Shaping a minibinder against a cyanobacterial DUF29 protein

Our target is a DUF29 domain-containing protein from Cyanophyceae, or possibly one domain of it. The site is mostly helical, with a stretch of aromatic and aliphatic side chains beside a highly charged one.

Here is the target: MLYEQDFNRWVERTVEQLRDRNYDAIDWENLIAEVELLGQREKSTLKIHLRGLLRTLLEYKFFPDNSFPQAKDKLLQHRQKIRETLEDSPSLKDYSEELFEECYQRARREEDLVSVVESPFGRIPEMKRDSWMLRGIGCRD

And here is the starting binder, with 77 residues: SASDMARRRRRRKALKAIADALGERIEELEEEPDDEQVRKDLKKLQQIYNGLKKGLKSMDREDEEEEEELAERRRRR

The two are predicted to dock like this:
Amino acid sequence: MLYEQDFNRWVERTVEQLRDRNYDAIDWENLIAEVELLGQREKSTLKIHLRGLLRTLLEYKFFPDNSFPQAKDKLLQHRQKIRETLEDSPSLKDYSEELFEECYQRARREEDLVSVVESPFGRIPEMKRDSWMLRGIGCRD
Amino acid sequence: SASDMARRRRRRKALKAIADALGERIEELEEEPDDEQVRKDLKKLQQIYNGLKKGLKSMDREDEEEEEELAERRRRR
Repeated sequence: MLYEQDFNRWVERTVEQLRDRNYDAIDWENLIAEVELLGQREKSTLKIHLRGLLRTLLEYKFFPDNSFPQAKDKLLQHRQKIRETLEDSPSLKDYSEELFEECYQRARREEDLVSVVESPFGRIPEMKRDSWMLRGIGCRD
Repeated sequence: SASDMARRRRRRKALKAIADALGERIEELEEEPDDEQVRKDLKKLQQIYNGLKKGLKSMDREDEEEEEELAERRRRR
């Protein structure tokens, strides 16, 4: 398949087919796949920033002496990127709720590892999803 | 990471070429007489076009983030 063998030539052919109105010859399957891949990148970006937000919040709340000077700036960056993503793609709000629990548990485990000297089983308590979800998804405070 | 940015820029340029061609065809179809086949073709092209434009915008944000990170690292050194 040209798409897999030579992406640049596939693009050139697709552009020509569009300009020639040769719609039946267009490789719609791979065009749709590219749009889906771009959507997966958006989901991955959301996951990265949500996880980073939750990790930074946990560090700020439970290890304030160990926080880096840029913790506030990191929180603002993560919140802004999450907000921008959800404004562009409101349908991802449900996905962010599914992601939230996974990202929170991952962030909690990572913070427990940082504090291994004090508690090998973790010292960050299980928190209600609603409190973190509201703060992590663009809550003002 | 510079190699990854170059690959993303090449792929972005290629996908932008397809999006631009779709935009040209959409504009042309919008000028044609309204009938059922024209409406179906236009809807399909617009759906793919909108998806590509959104994805290209997201790729631009990723590139800006990486450029900001590289610039911040240079200032700290």

Every structure here is a model, and every verdict on binding is predicted from the modelled interface rather than measured.

The binder's first helix lies along target residues Phe7, Val11 and Leu18. Its second runs past the target's Trp28 and Val35 toward Arg41, Lys81 and Asp88. All mutations are in the binder, and each mutant is compared with the current lead, initially the starting design.

We begin with I18V+E62R, which is predicted to bind more weakly. Binder Ile18, in the first helix, nestles among the target's Trp10, Val11, Thr14 and Leu31, and the shorter valine loses Trp10 and Leu31. In the second helix, arginine gives up Glu62's salt bridge to target Arg41 and hydrogen bond to Thr45. Either change could be responsible.

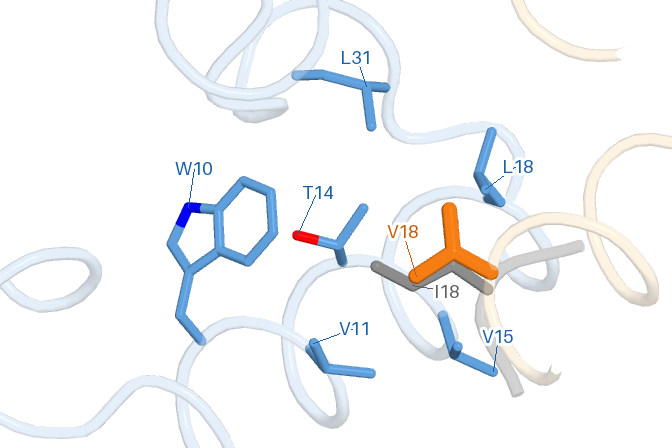
I18V near target Trp10, Val11, Thr14 and Leu31, with the old side chain gray, the new one orange and target residues blue. Here and below, any dashes link polar atoms that lie close in one sampled model; the text follows the consensus of the predictions, so the two can differ.

D41Y+K57R is expected to be a stronger binder. In the second helix, Asp41 only grazes target Tyr23, whereas tyrosine rests against that ring and hydrogen-bonds to target Asp24. Arg57 keeps the lysine's salt bridge to target Asp88 and fits against it more closely. Both plausibly help, and this mutant becomes the current lead.

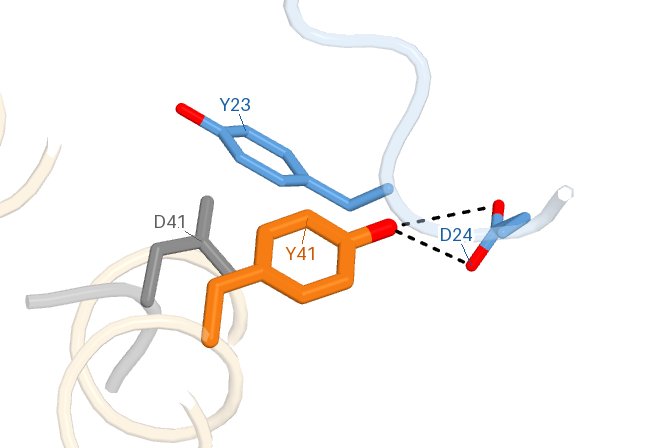
D41Y beside target Tyr23 and Asp24.

With E62A, the modelled interaction is essentially unchanged. Alanine abandons the bonds to target Arg41 and Thr45, while binder Arg61 picks up a salt bridge to target Glu84. Perhaps that compensates, or perhaps exposed polar bonds gain little over bonds to water. The lead keeps Glu62.

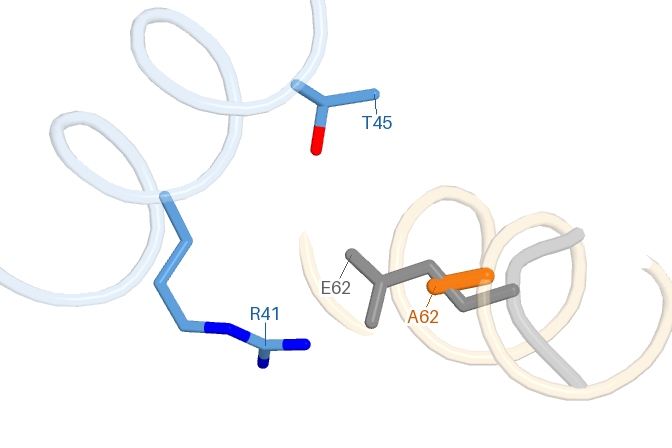
E62A beside target Arg41 and Thr45.

R10V+R25P+E28D+E62N is predicted to be severely damaging, and the model cannot place the binder reliably. Binder Arg10 has no steady partner, but Arg25 lies against target Leu18, Arg21 and Tyr23, and Glu28 pairs with that same Arg21. Proline at 25 may disrupt the first helix, though we cannot separate the mutations.

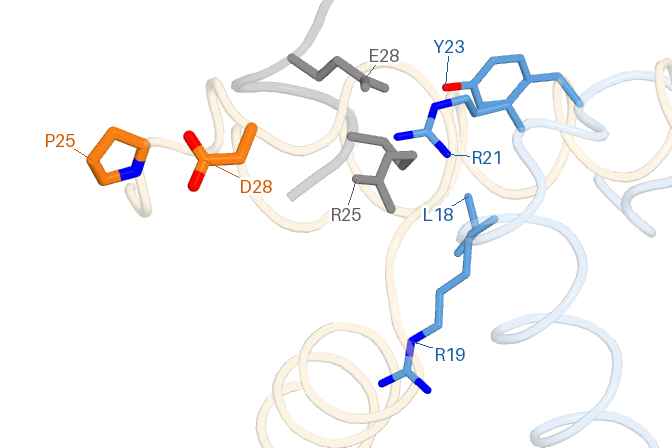
R25P and E28D laid onto the earlier design's pose, near target Leu18, Arg21 and Tyr23.

For I18V+L29D+L52F+S58P, the modelled interaction gets much weaker, again with no dependable binding position. The mutant shortens Ile18, puts a charge near target Tyr23, enlarges the leucine that meets target Val35, and sets a proline in the second helix. Any of these could upset the fit.

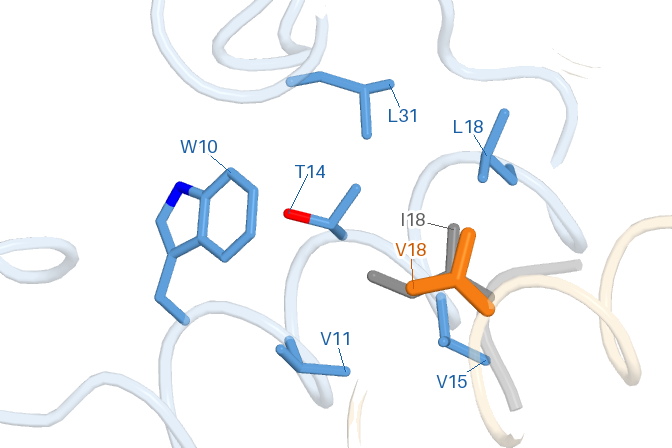
I18V near target Trp10, Val11, Thr14 and Leu31.

R8S+I18D+Y41M+E65Q is expected to be a far weaker binder, and its placement is uncertain. Aspartate at 18 would bring a charge into a largely nonpolar pocket, and methionine cannot reproduce Tyr41's hydrogen bond to target Asp24. These seem likelier causes than the changes near target Arg41 and Lys81, but none is isolated.

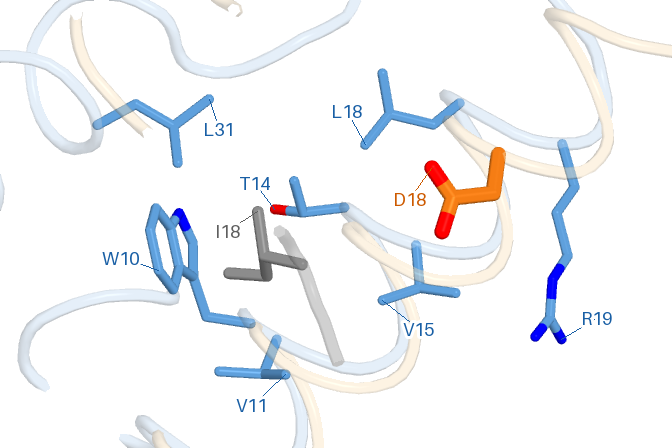
I18D laid onto the earlier design's pose, near target Trp10, Val11, Thr14 and Leu31.

L22Y is predicted to bind much more weakly, leaving no trustworthy model of the complex. Binder Leu22, in the first helix, normally touches target Leu18. Since this mutation comes alone, we can infer that a large ring with a polar tip suits that spot poorly.

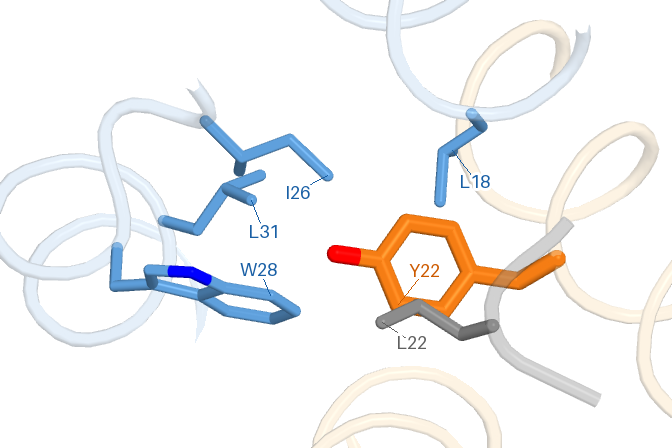
L22Y near target Leu18, Ile26, Trp28 and Leu31.

A14V is predicted to be highly damaging, and the binder again finds no settled position. Binder Ala14 sits against target Val11. Valine branches close to the backbone and favors helices less than alanine does, so either its shape or its effect on the first helix may be the trouble.

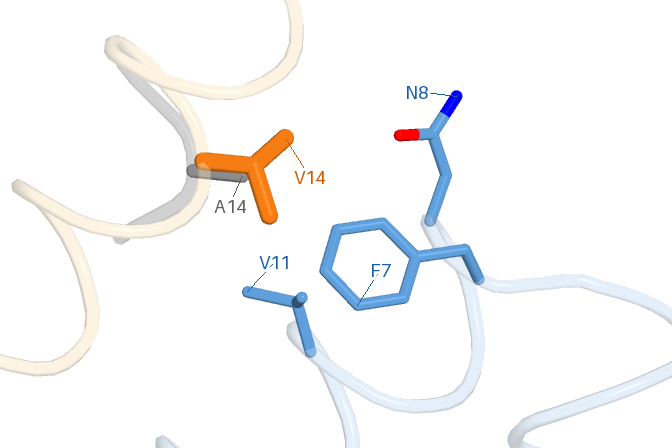
A14V near target Phe7, Asn8 and Val11.

With A14Y+L22I+K54M+R61E, the modelled interaction gets far weaker. Tyr14 reaches target Phe7, Asn8 and Val11, so size alone does not bar a residue from that position. Ile22 still meets target Leu18, and Met54 leans on target Asp88. Reversing the charge at 61 trades salt bridges with the target's Glu42 and Asp88 for one with Lys81, while binder Arg25 and Leu45 both leave target Tyr23. The losses may outweigh the new contacts.

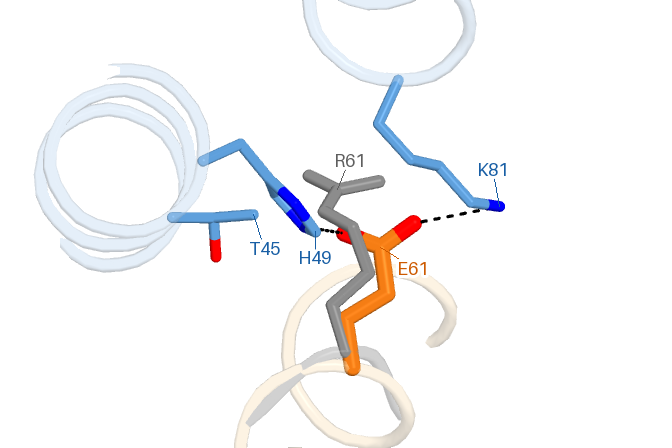
R61E near target Thr45, His49 and Lys81, with the old binder laid onto the new pose.

I18V+E28Q is expected to be a much weaker binder. Of the target residues around position 18, valine now holds only Val11. Neutral glutamine cannot keep Glu28's salt bridge to target Arg21, near the end of the first helix. Every mutant with Val18 has fallen behind, which suggests isoleucine's extra carbon matters, although valine never comes alone.

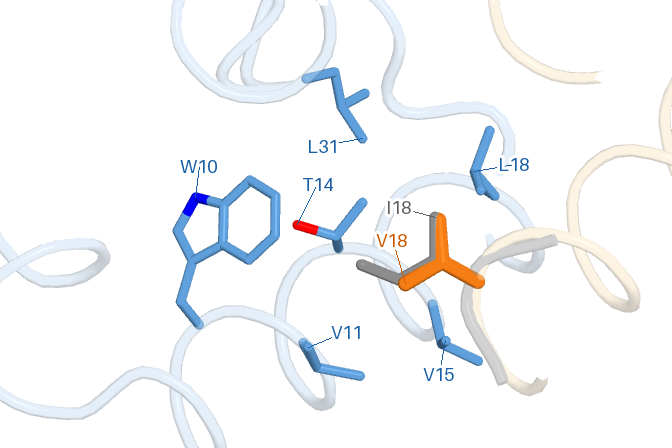
I18V near target Trp10, Val11, Thr14 and Leu31.

R8N+R57E is predicted to bind more weakly. Asparagine removes a positive charge close to target Arg41, which should be harmless or helpful. Glutamate at 57, however, loses the salt bridge to target Asp88 and brings a like charge near it, making this the more probable cause.

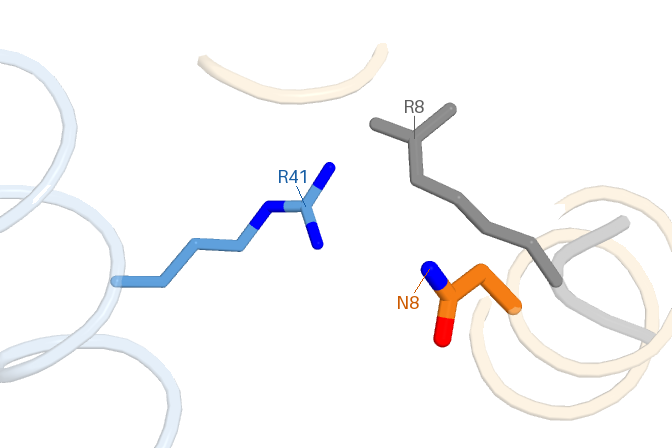
R8N beside target Arg41.

For Y41E, the modelled interaction gets much weaker. Glutamate scarcely reaches target Tyr23 and loses the hydrogen bond to Asp24, whose charge it shares. Binder Leu45 also slips off Tyr23. This single mutation shows the tyrosine's value, and suggests it contributed to the earlier gain over aspartate.

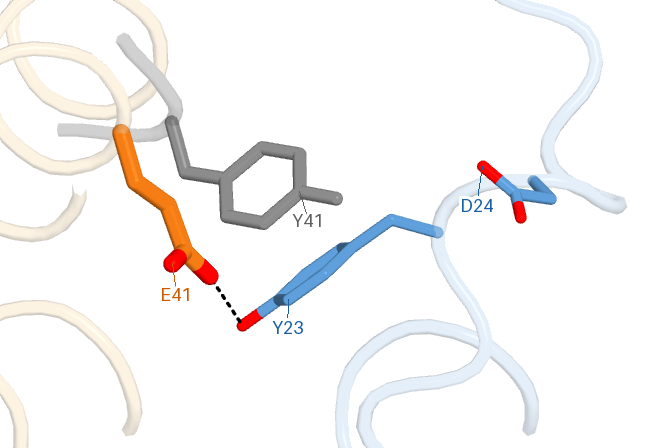
Y41E beside target Tyr23 and Asp24.

S58N is predicted to be advantageous. In the second helix, serine only brushes target Glu42, while the longer asparagine settles against it and hydrogen-bonds to target Thr45. A neutral polar group with more reach seems to suit this charged patch. Asn58 joins Tyr41 and Arg57 in the current lead.

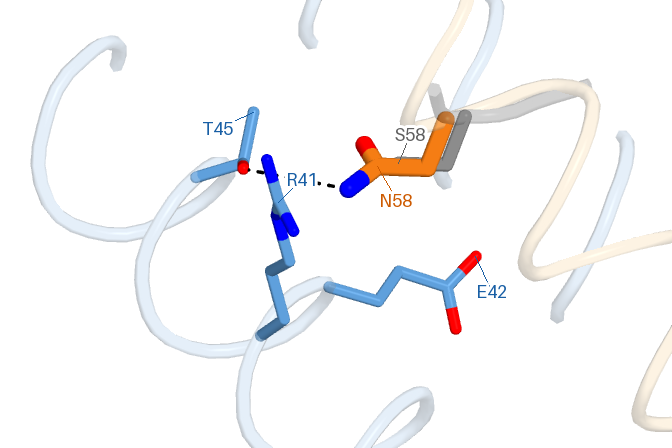
S58N near target Arg41, Glu42 and Thr45.

R8S+K54R+N58T+E65D is predicted to bind more tightly. Ser8 removes the like charge beside target Arg41, and Arg54 stays against target Asp88. Thr58 gives up the hydrogen bond to target Thr45 but touches both Arg41 and Glu42. Asp65 keeps a hydrogen bond to target His49 and forms a salt bridge with Lys81. Better charge matching may explain the gain, though no single mutation can take the credit. All four go into the current lead.

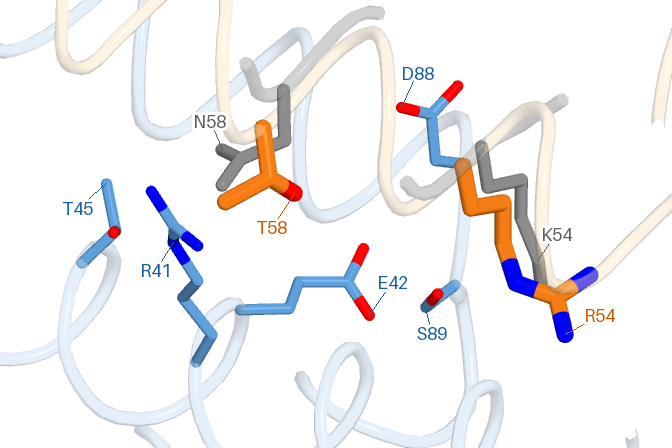
N58T and K54R near target Arg41, Glu42, Thr45, Asp88 and Ser89.

E28M+M59V is expected to be a far weaker binder. Met28 finds no lasting partner, so the salt bridge to target Arg21 goes. Val59 still touches target Arg41, but binder Thr58 loses that contact, and binder Leu15 leaves target Leu38. Losing the charge at 28 again accompanies a large setback, though the valine may share the blame.

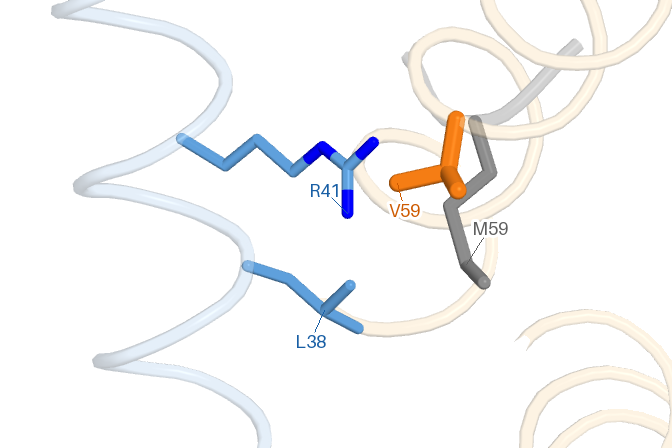
M59V near target Leu38 and Arg41.

With R11V, the modelled interaction gets weaker. Binder Arg11, early in the first helix, both lies against target Phe7 and forms a salt bridge with target Glu34. Valine hardly reaches the ring and has no charge, so this position appears to need length, charge or both.

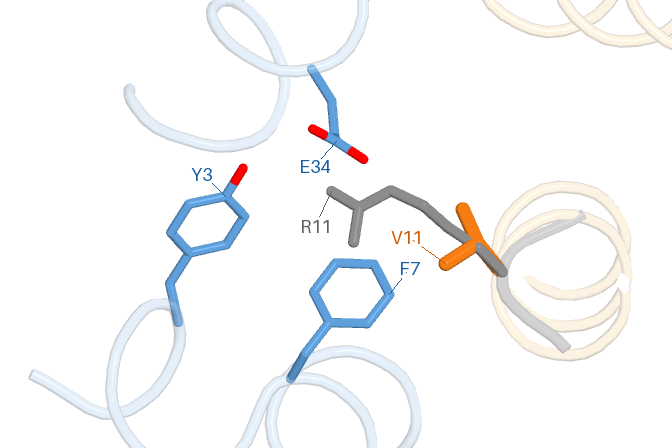
R11V near target Tyr3, Phe7 and Glu34.

The best design overall is therefore R8S+D41Y+K54R+K57R+S58T+E65D. It is predicted to bind far more tightly than the start, and its interface is modelled with confidence.

Its sequence is: SASDMARSRRRRKALKAIADALGERIEELEEEPDDEQVRKYLKKLQQIYNGLKRGLRTMDREDEDEEEELAERRRRR

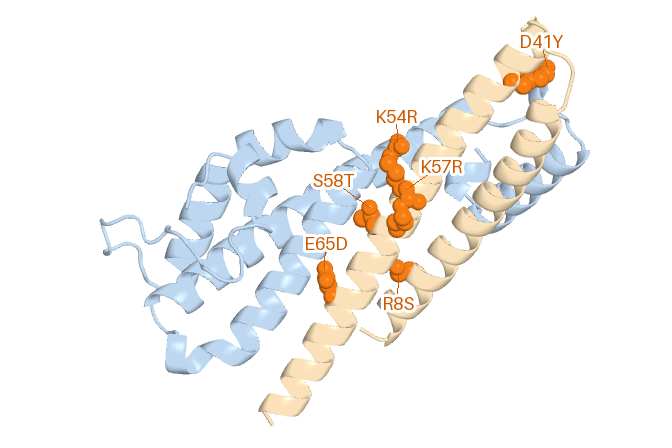
The whole final complex, with the target pale blue, the binder pale orange and side chains that differ from the start as orange spheres.

So what does this target want? The predictions favor a closely fitted nonpolar center. On the binder's first helix, that means alanine at 14 against target Val11, isoleucine at 18 reaching target Trp10 and Leu31, and leucine at 22 against target Leu18. On the second, they favor tyrosine at 41 for target Tyr23 and Asp24. Binder Leu45, Ile48 and Leu52 cover the target from Tyr23 to Val35, though they are not tested individually.

Around that center, the predictions favor complementary charges, most directly arginine at 11 for target Glu34 and Phe7. Combined mutations also point to an acid at 28 for target Arg21, arginines at 57 and 61 for target Asp88, and aspartate at 65 for target Lys81. Position 58 does well with asparagine or threonine, while Glu62 appears dispensable.

The models argue against valine at 11 or 14, tyrosine at 22 and an acid at 41. Less directly, they also discourage shrinking or charging position 18, putting acids opposite target Asp88, and placing proline in either helix.